# Reading a nanobody interface on Sulfurtransferase, one variant at a time

The target is Sulfurtransferase from Blochmannia, in the stretch shown here: MNQDKTNIITDLNGYLINTQDWNEKIAIKLAQSEGIILNSIHWKIIYFVRMFYQEYSMFPKIQTLINIIATQHNQKKGNSRYLIQLFPKKSVAQQIAKIAGLPKPKKCL

The starting binder is a nanobody, its residues counted straight along the chain: QVQLQESGGGLVQPGGSLRLSCAASGTILSDMGHGWYRQAPGKERELVASIFSGGVTIYAESVEGRFTISRDNVKNTLYLQMNSLKPEDTAMYYCRDYLTRSWGQGTQVTVSS

Here is the predicted structure of the unmutated complex.
Amino acid sequence: MNQDKTNIITDLNGYLINTQDWNEKIAIKLAQSEGIILNSIHWKIIYFVRMFYQEYSMFPKIQTLINIIATQHNQKKGNSRYLIQLFPKKSVAQQIAKIAGLPKPKKCL
Amino acid sequence: QVQLQESGGGLVQPGGSLRLSCAASGTILSDMGHGWYRQAPGKERELVASIFSGGVTIYAESVEGRFTISRDNVKNTLYLQMNSLKPEDTAMYYCRDYLTRSWGQGTQVTVSS
């Protein structure tokens, strides 16, 4: 069996098994499996949620993500709509967490 | 263990500029990135700017367009260029290494006439 440093091991739901293995190349492949080609705004969100999780051991509220990116576009255009355009599957938080190599977000405690 | 030392703070008039430096030792820079935080009296420490692998940067809304974070990997030094300073930028500024979760001791920035 050939060992390949680009091999990605995920659970059945697409979450990275070993979060320490995460890097930008892995993130691109995880995003491709979600049907997403990462752009500069995607990367800002991904790095922010990874840093936030490192700092607080929790996934940020969706409103926090909206606020972080609000200045990247015309602020008056539905910021939550823009986030859904970036991460279009039915759970934006879960899609972001998969790509960012973070655990599945839990519902509000 | 990483050691972080901030410098470059001081007293400056509104509209002025400062360049903060954070010298890192005892660590290898990582994909997790680095950041500048600040804490004004009576307030919680807040993110100012982060820099990650590939030069990806994030800024707090209050400093967007005025501050620039950068890194010199040869000198192992993180920088914060602060332009168009306002009194509300007055705070103790800290650098942080996200991998080791290390903080520097801080450097004071005071913006007043």
């Amino acid at each position: 069996m050939n060992q390949d440093k680009t091999n990605i091991i995920t659970d059945l739901n697409g979450y990275l098994i070993n979060t320490q293995d995460w890097n930008e190349k892995i993130a691109i492949k995880l995003a491709q499996s979600e049907g997403i080609i990462l752009n500069s705004i995607h990367w800002k969100i991904i790095y922010f949620v990874r840093m936030f999780y490192q700092e607080y051991s929790m996934f940020p509220k969706i409103q926090t993500l909206i606020n972080i990116i609000a200045t990247q576009h015309n602020q008056k255009k539905g910021n939550s709509r823009y986030l859904i355009q970036l991460f279009p599957k039915k759970s934006v938080a879960q899609q972001i967490a998969k790509i960012a190599g973070l655990p599945k977000p839990k519902k509000c405690l | 263990q990483v050691q972080l030392q901030e410098s470059g703070g001081g007293l400056v008039q509104p509209g002025g500029s400062l360049r903060l430096s954070c010298a890192a030792s005892g660590t290898i820079l990582s994909d997790m990135g680095h950041g500048w935080y600040r804490q004004a009296p009576g307030k919680e420490r807040e993110l100012v700017a982060s820099i990650f692998s590939g030069g990806v940067t994030i800024y707090a809304e209050s400093v967007e367009g005025r501050f620039t974070i950068s890194r010199d990997n040869v000198k192992n030094t993180l920088y914060l260029q602060m332009n168009s300073l306002k009194p509300e930028d007055t705070a103790m500024y800290y650098c942080r290494d996200y991998l080791t979760r290390s903080w520097g001791q801080g450097t004071q920035v005071t913006v007043s006439s």

All structures and binding effects described here are computed estimates, and only experiments could confirm them.

## 1. M32Y + S53K + V56I

The first variant changes Met32 in CDR1 and Ser53 and Val56 in CDR2 of the starting design. Together, the three mutations are predicted to diminish binding, so the starting design remains the current lead. In that design, Met32 only grazes the target's Arg50 and Gln54, Ser53 hydrogen-bonds to the target's Glu24, and Val56 sits against its Trp43 and Tyr47. The variant's modelled placement is too uncertain to show what replaces these contacts. Lysine should suit an acidic neighbor, so the contacts do not say which mutation is at fault.

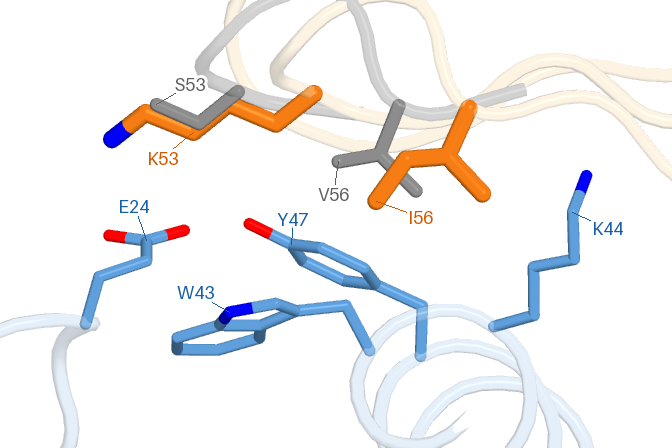
The V56I and S53K mutations near target residues Glu24, Trp43, Lys44 and Tyr47, with old side chains in gray, new ones in orange and the target in blue. These views use one predicted model apiece and draw its polar contacts as dashes; the text follows the consensus of the predictions, so the two can differ.

## 2. M32Y

Here the CDR1 mutation is tried alone on the starting design. It is predicted to destabilize the complex, and the current lead stands. Met32 has little to lose, since it makes only light contact with the target's Arg50 and Gln54. Tyr32 is larger, rigid and aromatic, and one inference is that this surrounding has no ready space for it. The model does not settle on a dependable position for the new ring.

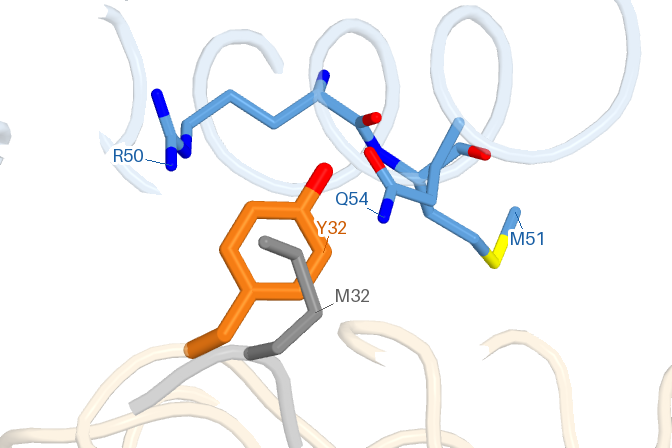
The M32Y mutation beside target residues Arg50, Met51 and Gln54.

## 3. S53D

This variant puts an aspartate at position 53 in CDR2. It is predicted to destabilize the complex by a large margin, so Ser53 stays. The serine hydrogen-bonds to the target's Glu24. Aspartate brings a negative charge towards that negative residue, and repulsion is the likely reason for the loss, although no reliable bound arrangement emerges to show it directly.

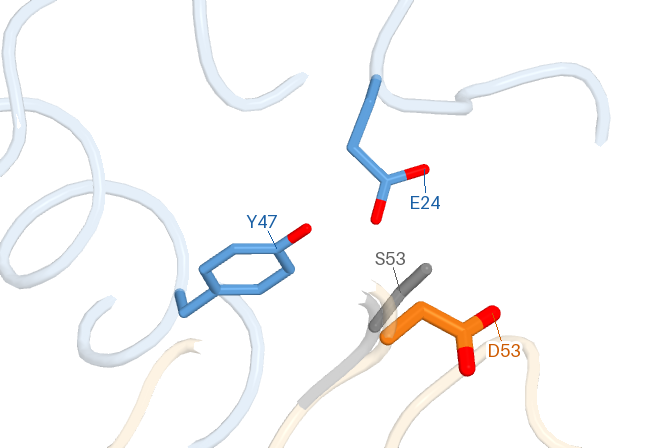
The S53D mutation, laid onto the earlier design's pose, near target residues Glu24 and Tyr47.

## 4. F52Y + V56L + Y98F

Two CDR2 residues and one CDR3 residue change here. The variant is predicted to diminish binding greatly, and the current lead is kept. Phe52 packs against the target's Tyr47 and Met51, Val56 against Trp43 and Tyr47, and Tyr98 against Met51, while the backbone of Tyr98 hydrogen-bonds to Gln54. All three mutations are modest: F52Y adds a hydroxyl, Y98F removes one, and V56L lengthens an aliphatic chain. A tightly packed surface may tolerate even such small changes poorly, but the trio cannot show which one matters.

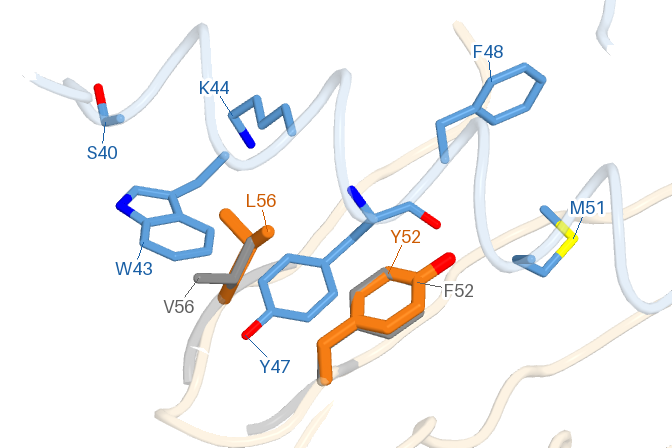
The V56L and F52Y mutations, laid onto the earlier design's pose, among target residues Ser40, Trp43, Lys44, Tyr47, Phe48 and Met51.

## 5. S53H + V56M + T57Q

Three CDR2 positions change together. A large loss of binding is predicted, leaving the current lead in place. Ser53 gives up its hydrogen bond to the target's Glu24, and Val56 its packing on Trp43 and Tyr47. Thr57 contributes through its backbone, which hydrogen-bonds to Lys44, so the T57Q side chain could affect that bond only indirectly. All three replacements are bulkier, and crowding is a reasonable inference, though the model offers no trustworthy view of the new contacts.

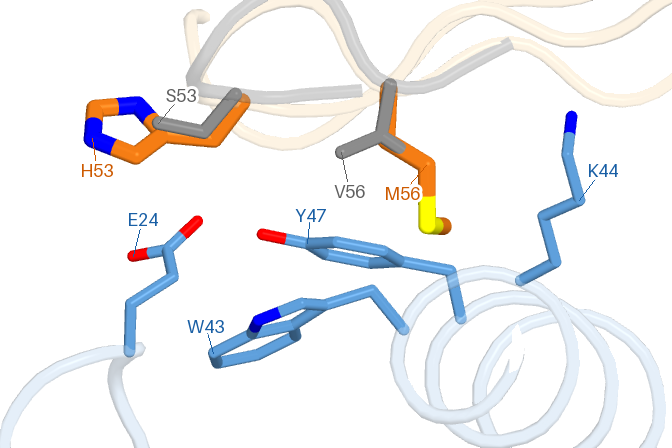
The V56M and S53H mutations, laid onto the earlier design's pose, near target residues Glu24, Trp43, Lys44 and Tyr47.

## 6. G54F

Gly54, in CDR2, has no lasting contact with the target in the current lead. Replacing it with phenylalanine is predicted to destabilize the complex, and the glycine is retained. The mutation exchanges the smallest residue for a large aromatic one, which may disturb the loop or its fit. Since the new ring cannot be placed with confidence, that remains an inference.

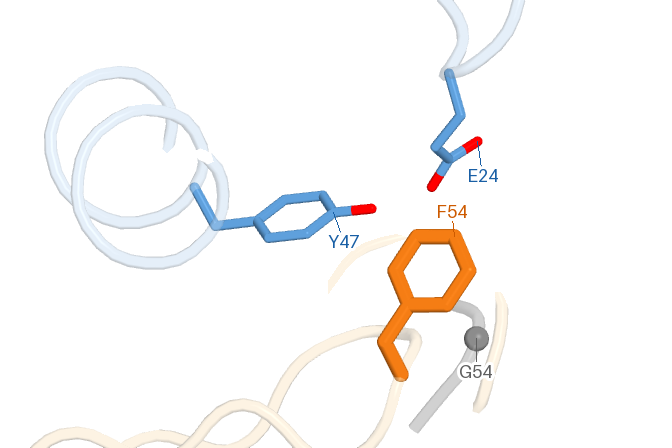
The G54F mutation near target residues Glu24 and Tyr47.

## 7. L99I

This variant moves a branch point within one CDR3 side chain. Even so, it is predicted to diminish binding strongly, so Leu99 stays. In the current lead, Leu99 merely brushes the target's Gln54, and isoleucine is equally greasy and similar in size. The lost contact is too small to explain so large an effect. An indirect change in the shape of CDR3 is possible but not shown.

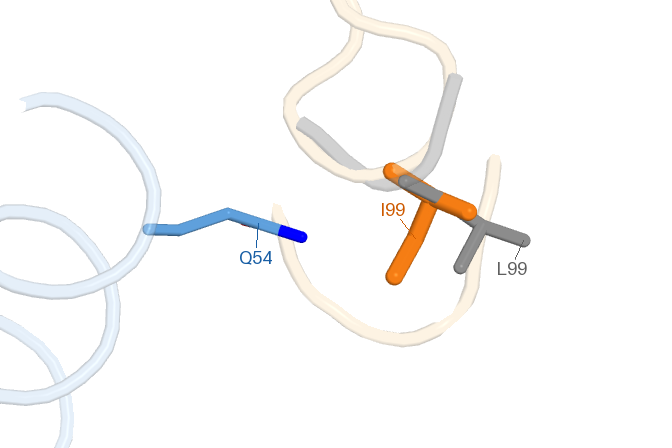
The L99I mutation beside target residue Gln54.

## 8. Y98S

Tyr98, in CDR3, becomes serine. The complex is predicted to be far less stable, and the current lead does not change. Tyr98 packs its ring on the target's Met51, and its backbone hydrogen-bonds to Gln54. Serine is too small and polar to replace the ring, so lost packing is the natural inference. With only one mutation, the predicted loss belongs to this position.

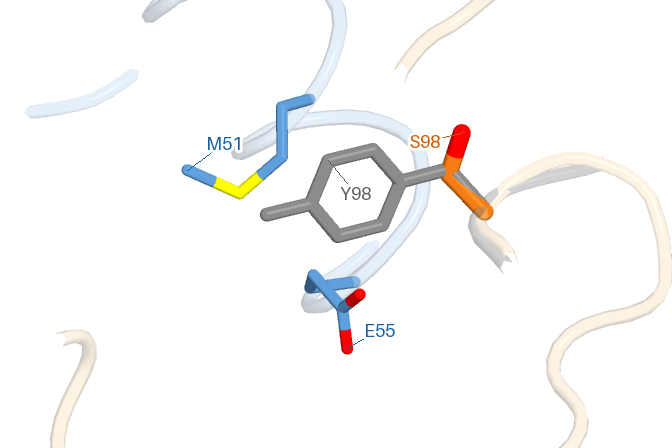
The Y98S mutation, laid onto the earlier design's pose, near target residues Met51 and Glu55.

## 9. S53I + V56T + Y98Q

CDR2 changes twice here and CDR3 once. The trio is predicted to destabilize the complex severely, and none of it is carried forward. S53I removes the side chain that hydrogen-bonds to the target's Glu24, V56T makes a residue packed on Trp43 and Tyr47 more polar, and Y98Q removes the ring resting on Met51. Each exchange seems a poor chemical match for its neighbors, but their separate shares are unknown.

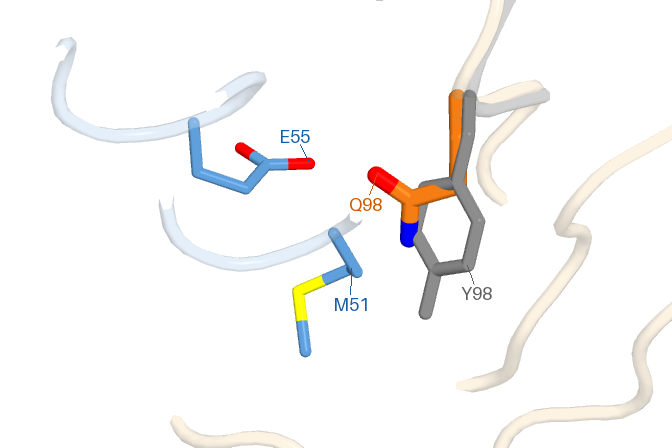
The Y98Q mutation, laid onto the earlier design's pose, near target residues Met51 and Glu55.

## 10. D31S + S53K + G54F

One CDR1 and two CDR2 mutations are combined on the starting design. This variant is predicted to boost binding, and it becomes the current lead with all three mutations. Asp31 had placed a negative charge close to the target's Glu24; Ser31 removes it and lightly touches Glu24 and Tyr47. Lys53 replaces a hydrogen bond to Glu24 with a salt bridge, and Phe54 now packs against Glu24. The binder's Glu64 also gains contact with Thr71. Better charge matching around Glu24 is a likely contributor, but the three effects are not separated.

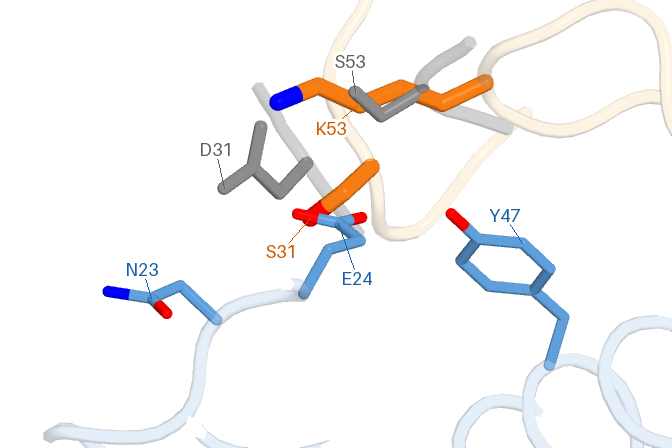
The S53K and D31S mutations near target residues Asn23, Glu24 and Tyr47.

## 11. S31G + K53R + Y98N

From the new lead, this variant alters CDR1, CDR2 and CDR3 once each. It is predicted to diminish binding, so Ser31, Lys53 and Tyr98 remain. K53R preserves the positive charge facing the target's Glu24, and S31G removes only a slight contact with Glu24 and Tyr47. Y98N takes away the aromatic ring packed on Met51, which makes it the likeliest source of trouble, though the trio does not prove this.

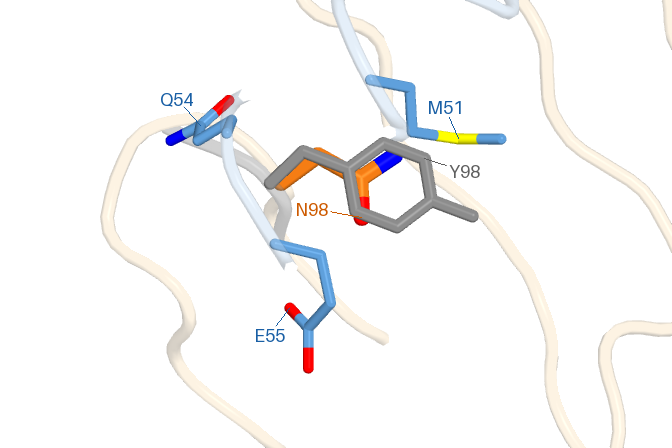
The Y98N mutation near target residues Met51, Gln54 and Glu55.

## 12. I58V + R96E + Y98L

One CDR2 and two CDR3 residues change. Binding is predicted to fall sharply, and the current lead holds. Ile58 packs on the target's Phe48, Arg96 forms a salt bridge with Glu55, and Tyr98 packs on Met51. R96E turns an attraction into a likely repulsion, the clearest chemical fault of the three. I58V trims a greasy contact and Y98L gives up an aromatic ring, so they may contribute as well.

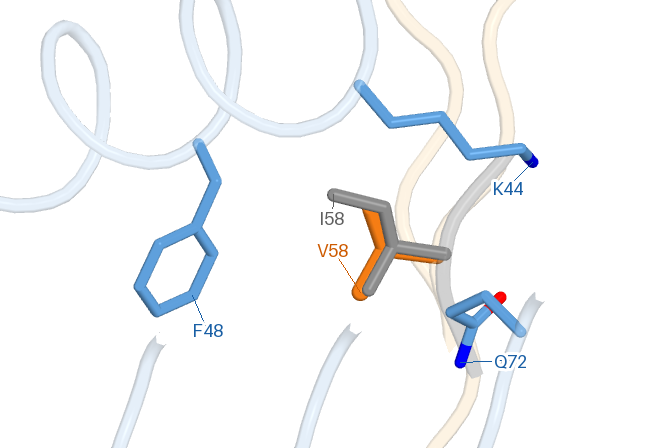
The I58V mutation, laid onto the earlier design's pose, near target residues Lys44, Phe48 and Gln72.

## 13. S31N

Ser31 in CDR1 becomes asparagine. The variant is predicted to destabilize the complex, and Ser31 is kept. The serine's light contacts with the target's Glu24 and Tyr47 disappear, and Asn31 finds no lasting partner. Both side chains are polar and uncharged, so asparagine's larger size may be what fits less well. The contacts involved are slight and explain the result only in part.

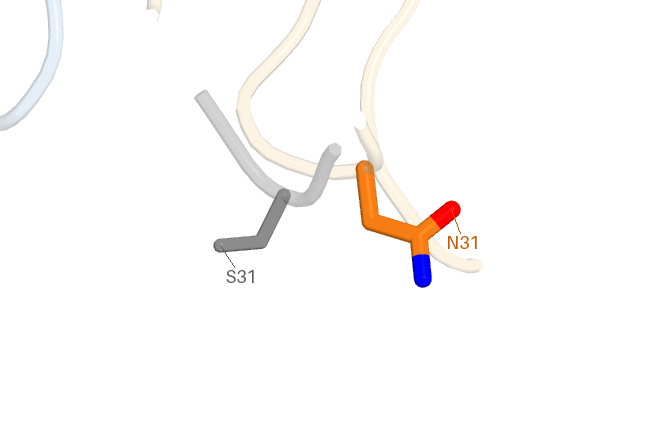
The S31N mutation, with the old binder laid onto the new pose and no target residue close enough to be drawn.

## 14. M32Y

The CDR1 mutation from the second variant returns, now beside Ser31, Lys53 and Phe54. This time it is predicted to stabilize the complex greatly, and it joins the current lead. Met32 had packed on the target's Gln54; Tyr32 instead packs on Tyr47 and hydrogen-bonds to Arg50. The binder's Leu47 also gains packing on Met51, and Phe54 on Trp43, while the side chain of Arg101 loses a hydrogen bond to the backbone of Gln54. An aromatic residue with a hydroxyl suits this pairing of ring and polar group. The changed surroundings evidently matter, but which earlier mutation makes room for it is not isolated.

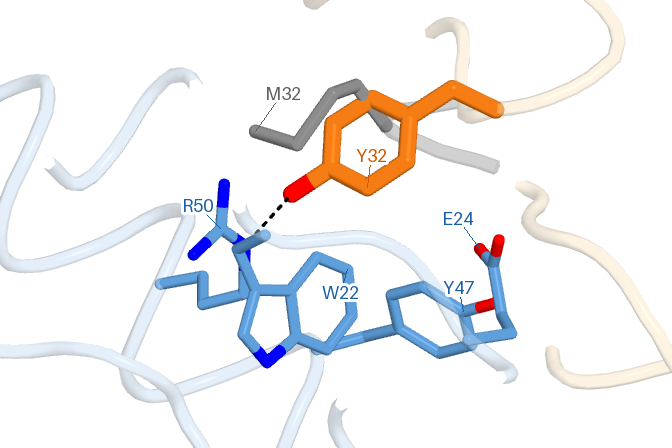
The M32Y mutation, with the old binder laid onto the new pose, near target residues Trp22, Glu24, Tyr47 and Arg50.

## 15. H34F + V56I + Y59I

One CDR1 and two CDR2 residues change. The trio is predicted to diminish binding by a wide margin, so the current lead is unchanged. Position 34 has no steady contact before or after. Ile56 keeps Val56's packing on the target's Trp43, Lys44 and Tyr47 and adds Ser40. At position 59, a faint touch on Gln72 becomes one on Thr71. Nothing in these contacts accounts for the size of the loss.

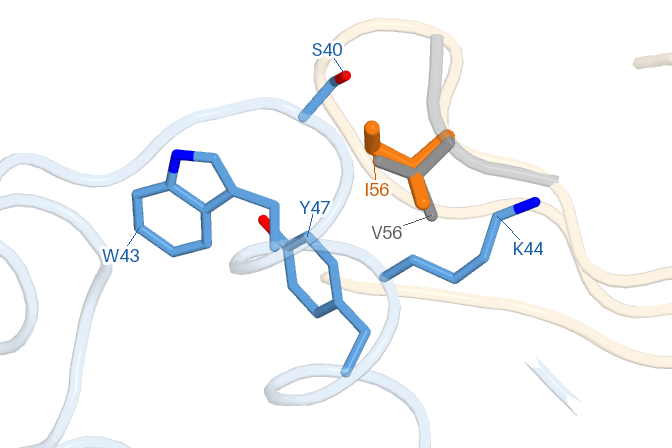
The V56I mutation among target residues Ser40, Trp43, Lys44 and Tyr47.

## 16. I28S + V56I + R96L

Here CDR1, CDR2 and CDR3 each change once. The prediction is a much less stable complex, and the current lead survives intact. Ile28 has no steady target contact, while Val56 packs on Trp43, Lys44 and Tyr47. Arg96 forms a salt bridge with the target's Glu55, which uncharged leucine cannot do. Losing that pairing is the most plausible cause, although the bound arrangement is too unclear to confirm it.

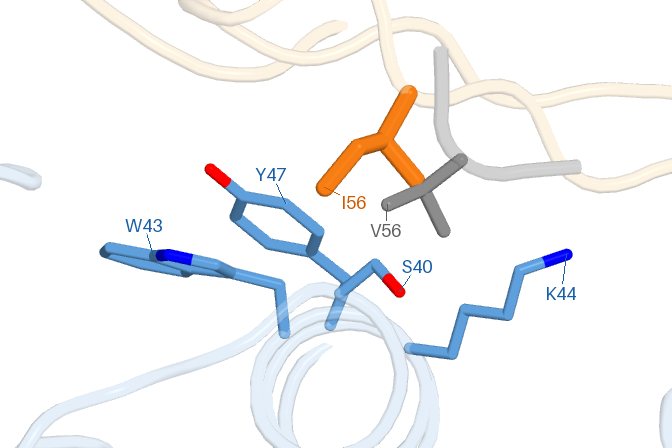
The V56I mutation among target residues Ser40, Trp43, Lys44 and Tyr47.

## 17. L29I + V56I + L99K

This variant changes CDR1, CDR2 and CDR3 once each. It is predicted to destabilize the complex strongly, and the current lead continues. Ile56 again extends its packing to the target's Ser40, and positions 29 and 99 lack steady contacts both before and after. Elsewhere, however, Tyr32 loses its packing on Tyr47 and its hydrogen bond to Arg50. That loss fits the weaker prediction, but which mutation causes it is unresolved.

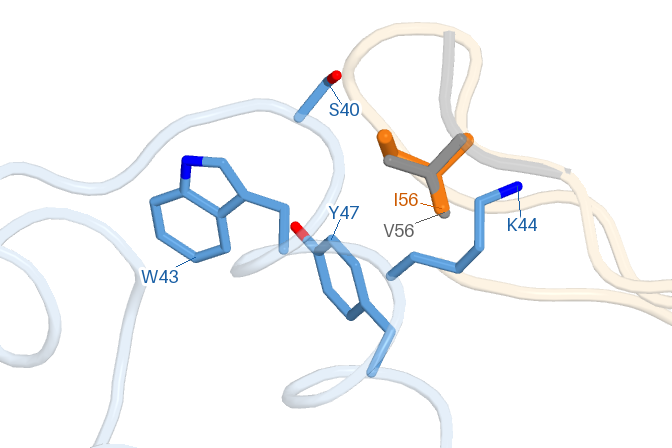
The V56I mutation among target residues Ser40, Trp43, Lys44 and Tyr47.

## 18. I28S + H34F + V56I

Two CDR1 mutations join V56I in CDR2. The combination is predicted to boost binding, so all three enter the current lead. Positions 28 and 34 still make no steady target contact. Ile56 packs on Ser40 as well as Trp43, Lys44 and Tyr47, and Arg96 gains a hydrogen bond to Gln54. Extra greasy surface at position 56 may help, but the same packing appears in variants predicted to be much weaker, so it cannot be the whole explanation.

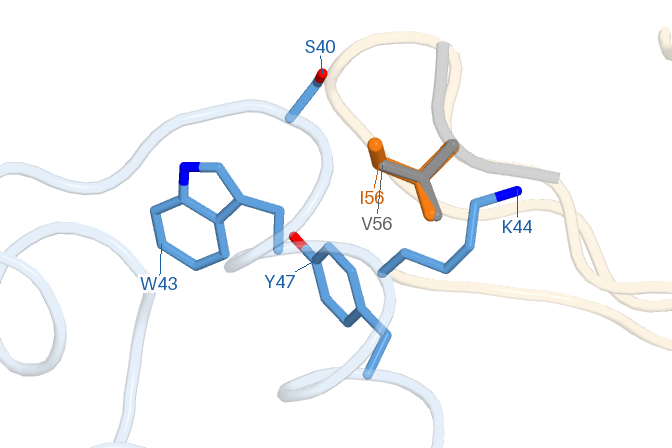
The V56I mutation among target residues Ser40, Trp43, Lys44 and Tyr47.

## 19. F52Y + I56L + Y59R

Three CDR2 residues change. Binding is predicted to drop heavily, and the current lead stays as it is. Phe52 packs on the target's Tyr47 and Met51, Ile56 on Ser40, Trp43, Lys44 and Tyr47, and the backbone of Tyr59 hydrogen-bonds to Gln72. The mutations add a hydroxyl, shift a branch point and introduce a positive charge. Disturbed packing is a fair inference, but no single mutation can be blamed.

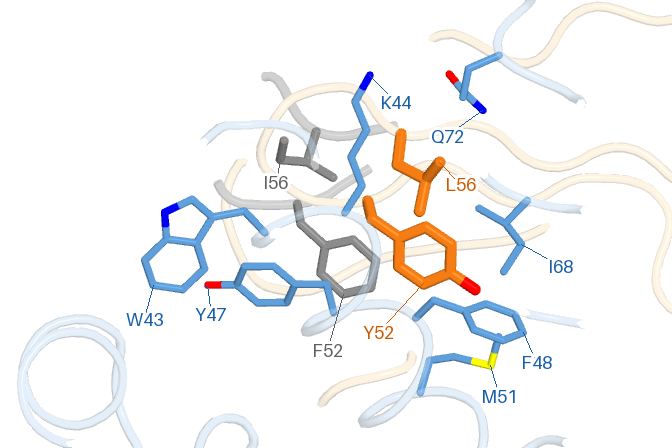
The I56L and F52Y mutations among target residues Trp43, Lys44, Tyr47, Phe48, Met51, Ile68 and Gln72.

## The overall best

The lead set by I28S + H34F + V56I is the overall best, and its predicted binding is far stronger than the starting design's. It also carries D31S, M32Y, S53K and G54F: QVQLQESGGGLVQPGGSLRLSCAASGTSLSSYGFGWYRQAPGKERELVASIFKFGITIYAESVEGRFTISRDNVKNTLYLQMNSLKPEDTAMYYCRDYLTRSWGQGTQVTVSS

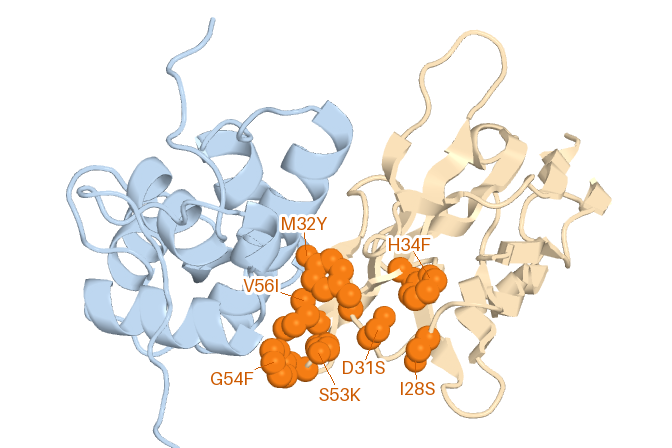
The whole final complex, with the target in pale blue, the binder in pale orange and the side chains that differ from the start as orange spheres.

## What this target wants from a binder

The predictions favor a greasy, partly aromatic CDR2 against the target's helices. Phe52 and Ile56 cover Tyr47 and its neighbors, and Ile58 reaches Lys44 and Phe48. Every replacement tried at 52 and 58 came in a losing combination, so keeping those residues is prudent rather than proven. At 56, isoleucine is favored only in the right company.

Near Glu24, the predictions favor positive charge at position 53. Aspartate there does badly on its own, while Lys53 forms a salt bridge in the final model. Uncharged Ser31 also avoids the like charge of the original aspartate, though its benefit was never isolated.

Tyr32 suits Tyr47 and Arg50, but only in the later setting. Phe54 likewise does poorly alone and well in combination, so a failed mutation can merit another look once its surroundings change.

In CDR3, Tyr98 is worth keeping for its packing on Met51: serine alone is costly, and no combination replacing the tyrosine fares well. Arg96 is best left positive near Gln54 and Glu55, as both variants that remove its charge are predicted to be much weaker, though always alongside other mutations. Leu99 also deserves caution, since even isoleucine is predicted to be harmful there, for reasons the contacts leave open.